Engineer: The target is a phasin domain-containing protein from Chlorogloeopsis: MHKISNQSIQQSIQHSLLAQKHGDLVFTCGKSLQKHENQTIQEYGSFIEEYSQIIQQYAQESLMYSQLLIYAQNSTMIYSKAVEAHAKAAKAYGMAMRMYKQVVEMIIKGV

The starting binder is a nanobody, numbered sequentially along its chain: QVQLVESGGGLVQAGGTLKLSCAASGSTFGILRMAWYRQAPGKQRELVASIFDDGLTNYADSVKGRFTISKDNAENTLYLRMNSLKPEDTAVYYCKAAKYARGRIYSYWGQGTQVTVSS

Structure prediction before any mutation:
């Protein structure tokens, strides 16, 4: 059985911390948009905030599994769970950013 | 136009299970988010659970682990499976759909279904 390298464990931890920062950014963007006078922009802001909650949940899950690898370096299952949680956080971040792009397009068009 | 009709509410004992349904009809193309909200007497309407068209879901902390939102795209029907019901879950439950069309978001609400949880 091959041991998960210390480098891979550290990269997994760093990716999880980055996902947490993405969640914080998306939260701030969502809250800021909810202050806009236009109701459609407010609604997009609310959805973006919901995505921030999803990102933060999966980022925290990914960090938890990444830290567990310190004590279970031969567990490909724990490593797989960390990668899976990170992938879900990244998907939610991508969806939030696409939605944010739609809001920017609405502002440019004068909606 | 999107029409939403909720069903499945009723009276249930604490600890029980209910499954709510919301049938969507009309011009349902472009729905990007569906959700369940609830309103208890004297309280503001609150989000219970939502599902986006990409399949990602979100839950209020008070229902997490007990409620499951799902959608049947072939039937255009949104579901809420409610397990381990508590008296504080008593409320009128509303279905909401958000549709993106022509550069705008349009929201549609159902009329609601009553859920009563007795101790």
């Amino acid at each position: 059985m091959h041991k998960i390298s210390n480098q891979s464990i550290q990269q997994s931890i760093q990716h999880s911390l980055l996902a947490q920062k993405h969640g914080d950014l998306v939260f701030t963007c969502g809250k800021s948009l909810q202050k806009h006078e236009n109701q459609t922009i407010q609604e997009y802001g609310s959805f973006i905030e919901e995505y921030s909650q999803i990102i933060q949940q999966y980022a925290q899950e990914s960090l938890m599994y990444s830290q567990l690898l310190i004590y279970a370096q031969n567990s490909t299952m724990i490593y797989s769970k960390a990668v899976e949680a990170h992938a879900k956080a990244a998907k939610a971040y991508g969806m939030a950013m696409r939605m944010y792009k739609q809001v920017v397009e609405m502002i440019i068009k004068g909606v | 136009q999107v029409q939403l009709v909720e069903s499945g509410g009723g009276l249930v004992q604490a600890g029980g299970t209910l499954k709510l349904s919301c049938a969507a009809s009309g011009s349902t193309f472009g729905i990007l988010r569906m959700a369940w909200y609830r309103q208890a007497p004297g309280k503001q309407r609150e989000l219970v659970a939502s599902i986006f068209d990409d399949g990602l879901t979100n839950y209020a902390d008070s229902v997490k682990g007990r409620f499951t939102i799902s959608k049947d795209n072939a039937e255009n029907t949104l579901y809420l499976r409610m397990n381990s019901l508590k008296p504080e879950d008593t409320a009128v439950y509303y279905c909401k759909a958000a549709k993106y069309a022509r550069g705008r978001i349009y929201s549609y609400w159902g009329q609601g279904t009553q859920v009563t949880v007795s101790s």

Where do they meet?

Analyst: On a helical surface. Binder Leu32, Arg33, Phe52, Ala98 and Ile105 surround target Phe47, while the binder's CDR2 loop reaches target Tyr51, Ile54 and Lys91. Binder Arg33 and Lys96 form salt bridges with target Glu50 and Glu43, respectively. All structures and binding effects here are predictions from scoring modelled interfaces, not measurements.

Engineer: Each round edits the parent, the best binder so far. What does p.Phe52Tyr in CDR2 do?

Analyst: It scores far below the parent, with no reliable pose. The phenylalanine lies against target Phe47, Glu50 and Tyr51, perhaps too snugly to admit a hydroxyl.

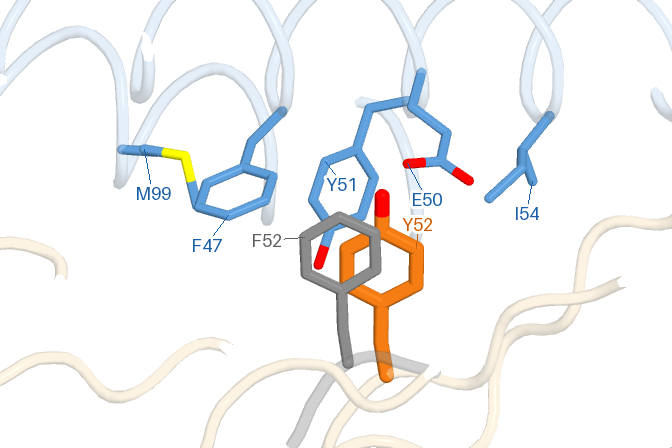
Position 52 in p.Phe52Tyr near target Phe47, Glu50 and Tyr51, with the old side chain gray, the new orange and target residues blue. The close-ups each come from a single predicted structure, whose polar contacts are dashed; the text goes by what most predictions agree on, which may be fewer bonds.

Engineer: And p.Phe52His with p.Tyr100Gly and p.Ile105Leu in CDR3?

Analyst: The trio is predicted to be very damaging, and its placement is uncertain. Besides altering the ring at 52, it removes a side chain touching target Tyr44 and reshapes one spanning target Thr40, Glu43, Tyr44 and Phe47. The blame cannot be divided.

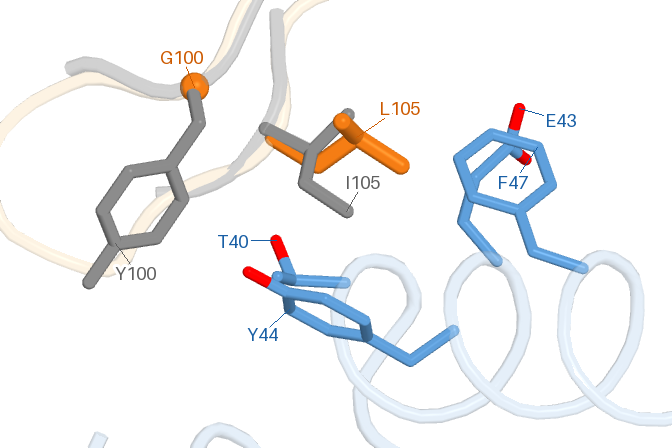
Edits p.Ile105Leu and p.Tyr100Gly overlaid on the parent's pose, near target Thr40, Glu43, Tyr44 and Phe47.

Engineer: What about p.Leu32Phe in CDR1?

Analyst: It is inferior by the score. The ring keeps target Phe47 and adds Met99, but binder Phe52 leaves target Phe47 and binder Asp54 loses its hydrogen bond to target Tyr51. The bulk may unsettle CDR2, despite new packing on target Ile54 and Tyr58.

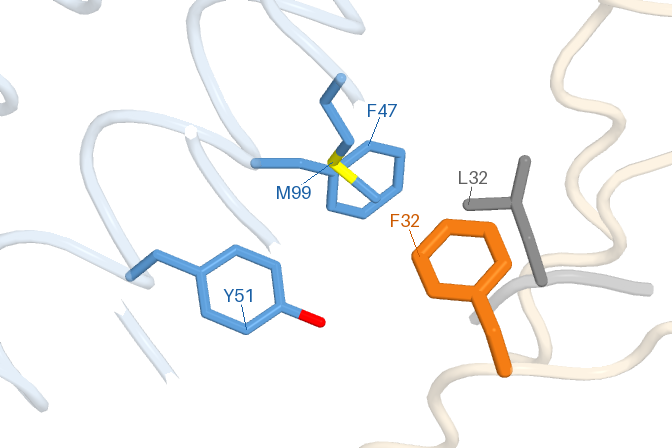
Edit p.Leu32Phe beside target Phe47, Tyr51 and Met99.

Engineer: How does p.Phe52Val fare?

Analyst: It is predicted to bind much more weakly. No dependable pose emerges; valine is probably too short to cover target Phe47 and Tyr51.

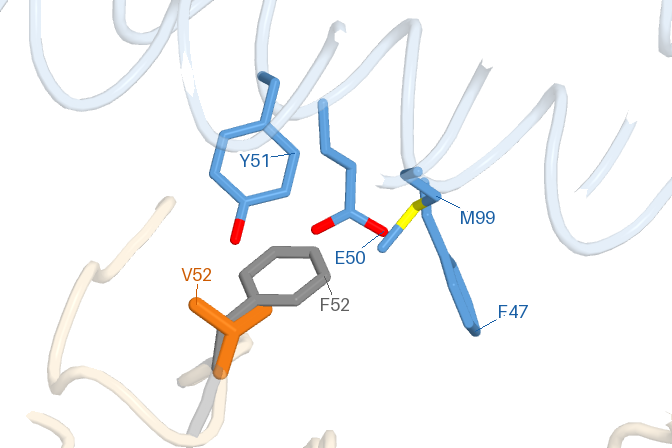
Edit p.Phe52Val overlaid on the parent's pose, near target Phe47, Glu50 and Tyr51.

Engineer: And p.Ala98Met in CDR3?

Analyst: It falls far below the parent, without a settled pose. Alanine already touches target Phe47, so methionine likely lacks room.

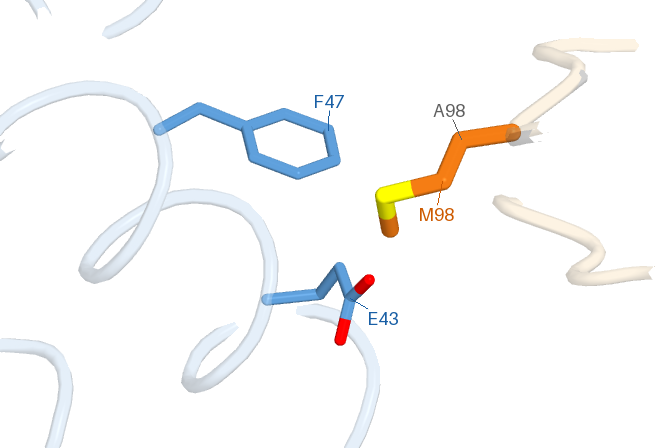
Edit p.Ala98Met overlaid on the parent's pose, near target Glu43 and Phe47.

Engineer: What comes of p.Ser50Met in CDR2?

Analyst: It is far inferior by the score, leaving the complex uncertain. Serine hydrogen-bonds to target Glu50; methionine cannot replace that bond and may crowd the carboxylate.

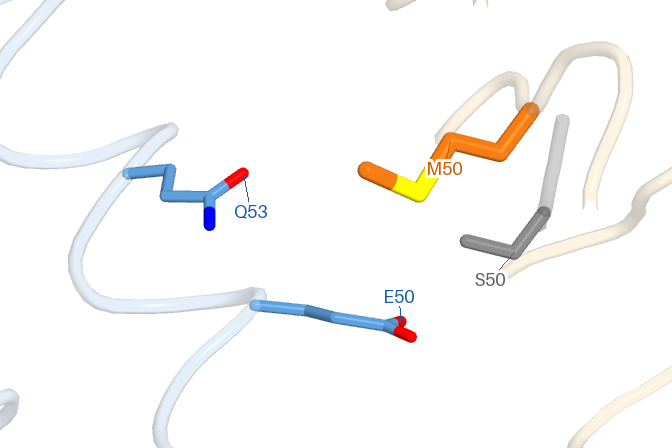
Edit p.Ser50Met beside target Glu50 and Gln53.

Engineer: And p.Arg104Lys in CDR3?

Analyst: It scores above the parent and is carried forward. Either side chain only grazes target Thr40. Binder Asp54 gains packing on target Tyr51, but that distant change hardly explains the result.

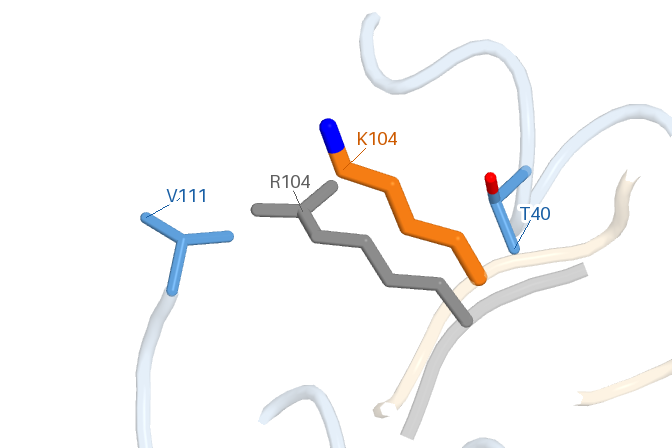
Edit p.Arg104Lys with target Thr40 and Val111.

Engineer: What does p.Arg33Leu in CDR1 do?

Analyst: The prediction is much weaker binding, with no trustworthy pose. Arginine both rests on target Phe47 and pairs with target Glu50. Leucine cannot supply the charge, a likely cause.

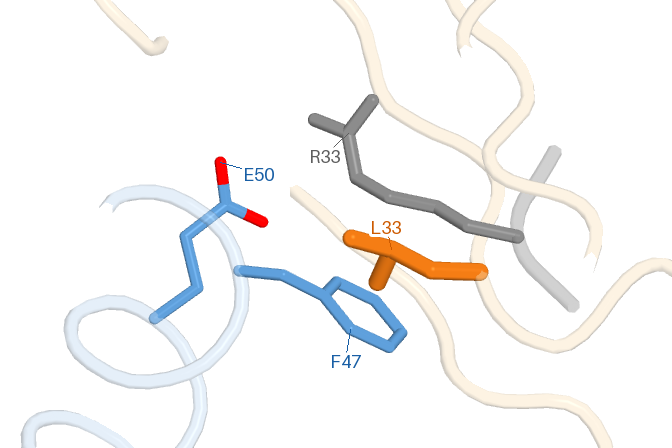
Edit p.Arg33Leu beside target Phe47 and Glu50.

Engineer: And p.Ala101Leu in CDR3?

Analyst: It scores far below the parent. Neither residue touches the target consistently, and only binder Asp54's packing on target Tyr51 disappears, so the contacts leave this drop largely unexplained.

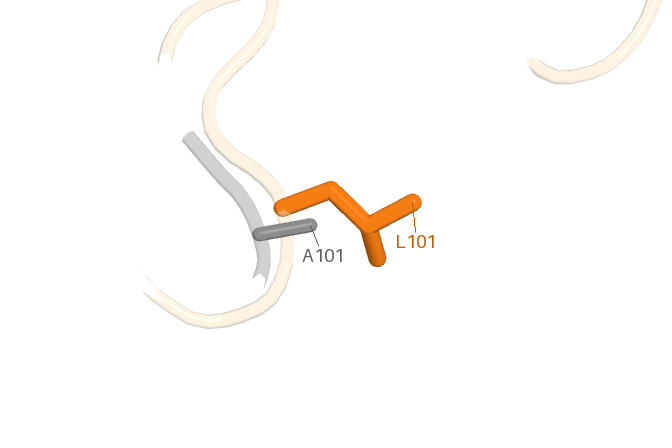
Edit p.Ala101Leu, with no target residue near enough to draw.

Engineer: How about p.Ser107Ala, also in CDR3?

Analyst: It is predicted to be severely damaging, and the pose becomes unreliable. Serine only brushes target Glu43, though a polar group may matter beside that charge.

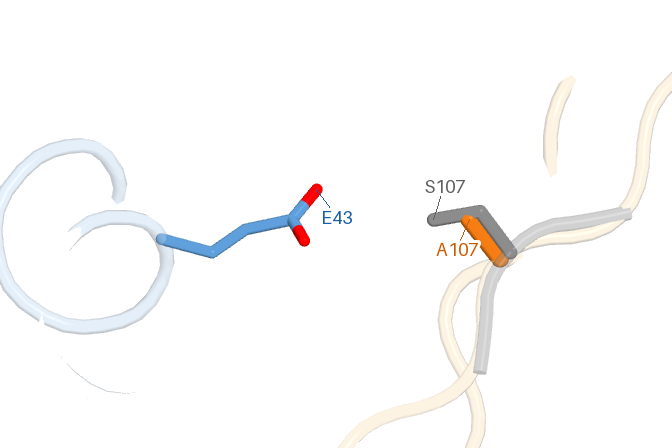
Edit p.Ser107Ala overlaid on the parent's pose, near target Glu43.

Engineer: And p.Ala98Ser?

Analyst: It is superior by the score and joins the parent. Serine touches target Phe47 just as alanine does. Staying small presumably preserves the fit, but no new contact accounts for the gain.

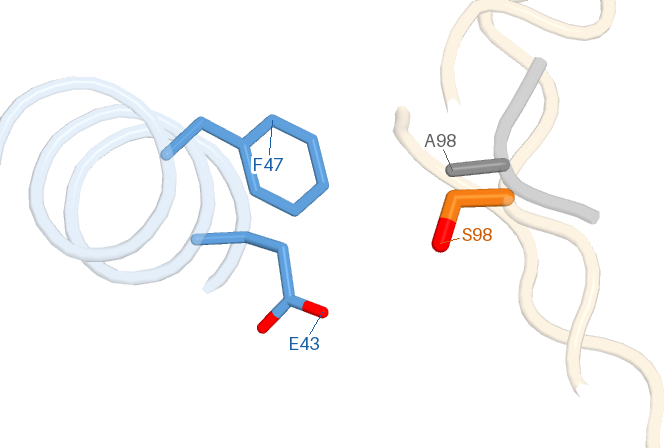
Edit p.Ala98Ser beside target Glu43 and Phe47.

Engineer: What happens with p.Lys104Glu?

Analyst: It is predicted to be tolerated, scoring about level, so lysine stays. Both merely skim target Thr40, suggesting that charge matters little here.

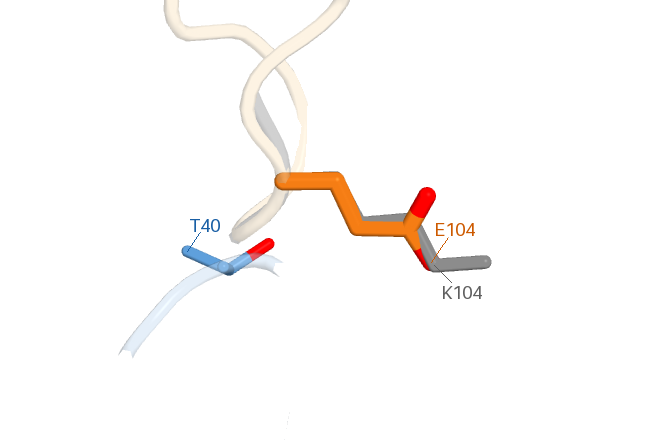
Edit p.Lys104Glu near target Thr40.

Engineer: And p.Ser107Asn?

Analyst: It is predicted to bind more tightly and is kept. The longer amide turns a glancing contact with target Glu43 into a hydrogen bond, consistent with this position favoring a donor. Binder Phe52 also picks up target Ile54.

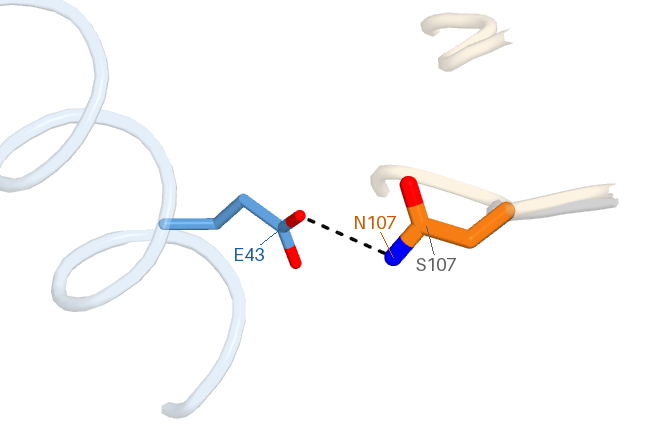
Edit p.Ser107Asn beside target Glu43.

Engineer: What about p.Phe52Asn?

Analyst: It scores far lower. Asparagine retains only target Glu50, losing Phe47, Tyr51 and Ile54. The binder shifts and forms other contacts, but its Ser50 and Asp54 lose their hydrogen bonds. The ring seems to hold CDR2 in place.

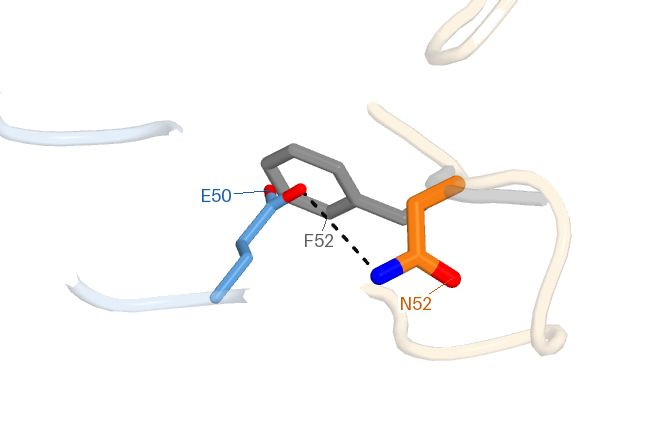
Edit p.Phe52Asn near target Glu50, with the parent overlaid on the variant's pose.

Engineer: And p.Leu56Phe in CDR2, together with p.Ser98Ala and p.Tyr100Val?

Analyst: The combination is predicted to be advantageous and becomes the parent. Phe56 keeps leucine's contacts with target Tyr51, Ile54, Lys91 and Ala92, adding Tyr58 and Lys88. Restored Ala98 still touches target Phe47, while Val100 barely reaches target Tyr44.

Binder Gly103 gains a backbone hydrogen bond to target Tyr44 and binder Leu32 reaches target Met99, though binder Asp54 loses its backbone bond to target Lys91. The broader aromatic packing plausibly helps, but no single edit can be credited.

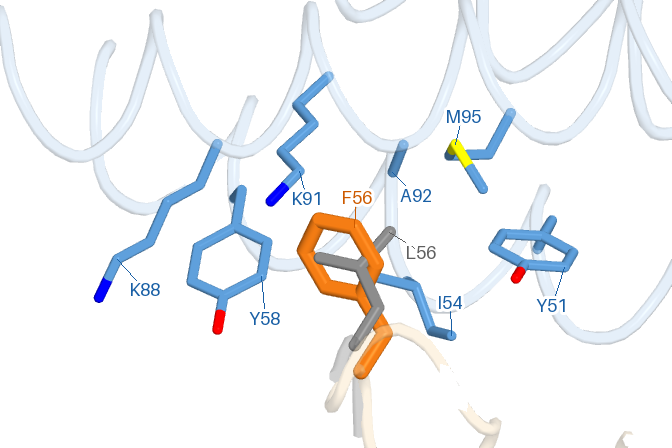
Edit p.Leu56Phe among target Tyr51, Ile54, Tyr58, Lys88, Lys91 and Ala92.

Engineer: What does p.Asp54Leu in CDR2 do?

Analyst: It is inferior by the score. Leucine keeps target Met95 but gives up both the hydrogen bond and packing with target Tyr51, probably the main cost. Binder Phe56 also loses target Lys88.

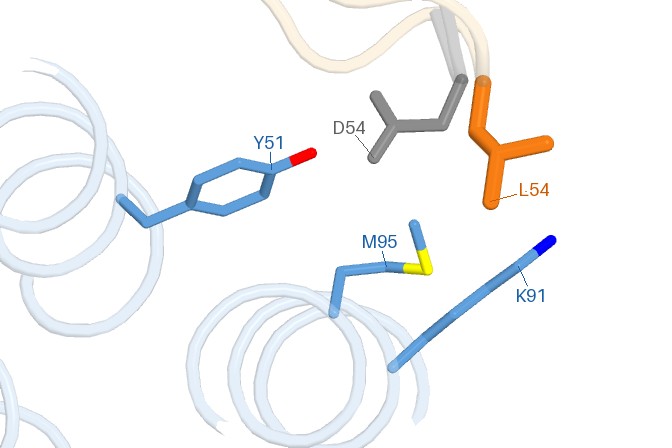
Edit p.Asp54Leu beside target Tyr51, Lys91 and Met95.

Engineer: And p.Asp54Val?

Analyst: Predicted binding is much weaker. Valine touches target Lys91 instead of Tyr51 and Met95, and binder Phe56 again loses target Lys88. Lacking both a hydrogen-bond acceptor and leucine's reach may explain the steeper fall.

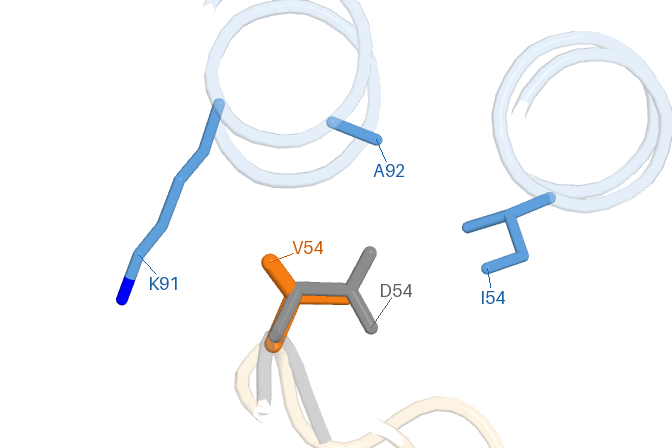
Edit p.Asp54Val near target Ile54, Lys91 and Ala92, with the parent overlaid on the variant's pose.

Engineer: How do p.Phe52Ile, p.Val100Met and p.Lys104Met fare together?

Analyst: They score far below the parent, with no credible pose. Binder positions 100 and 104 make only faint contacts, so losing the ring against target Phe47, Glu50 and Tyr51 is the likeliest cause, though it is not isolated.

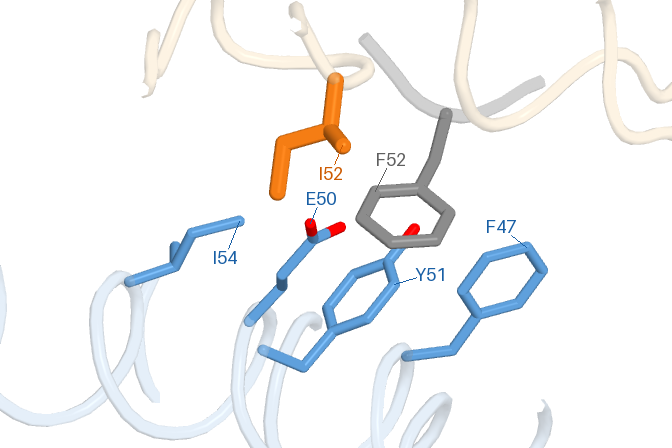
Edit p.Phe52Ile beside target Phe47, Glu50, Tyr51 and Ile54.

Engineer: And p.Thr57Phe in CDR2?

Analyst: It is about neutral by the score, and threonine stays. Threonine grazes target Ile54; the ring also brushes target Tyr58, apparently too lightly to matter.

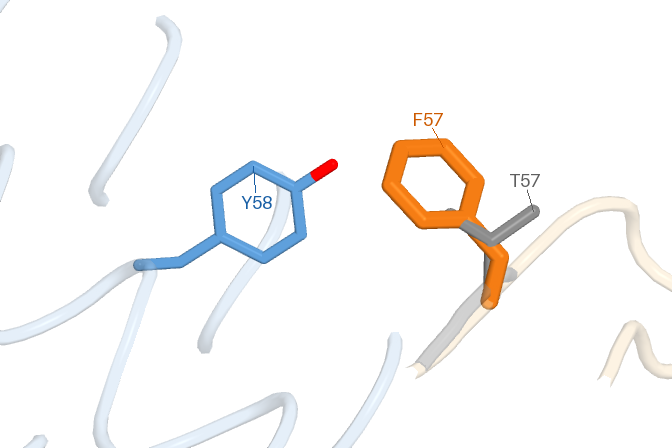
Edit p.Thr57Phe near target Tyr58.

Engineer: Which design is best overall?

Analyst: The one carrying p.Leu56Phe, p.Tyr100Val, p.Arg104Lys and p.Ser107Asn, which scores far above the start and has a confidently modelled interface: QVQLVESGGGLVQAGGTLKLSCAASGSTFGILRMAWYRQAPGKQRELVASIFDDGFTNYADSVKGRFTISKDNAENTLYLRMNSLKPEDTAVYYCKAAKVARGKIYNYWGQGTQVTVSS

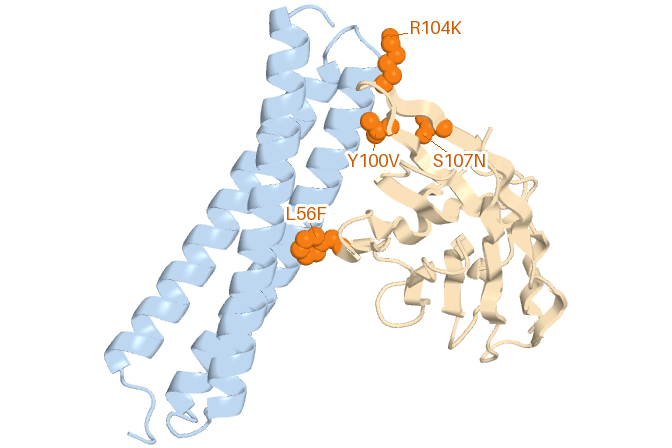
The final complex, target pale blue and binder pale orange, with side chains differing from the start as orange spheres.

Engineer: What does this target want from a binder?

Analyst: The predictions favor close hydrophobic packing around target Phe47 and Tyr51: phenylalanine at binder 52, leucine over phenylalanine at 32, and a small residue at 98. The best design also spreads binder Ile105 across target Thr40 to Phe47 and extends binder Phe56 toward target Tyr58 and Lys88, though neither position is tested alone.

They also favor polar partners around that core: binder Arg33 and Ser50 for target Glu50, binder Asp54 for target Tyr51, and binder Asn107, alongside the unedited Lys96, for target Glu43. Binder positions 57 and 104 appear more forgiving. On these predictions, avoid replacing Phe52, even with tyrosine, adding bulk at 32, 98 or 101, or trading those polar partners for hydrophobic side chains.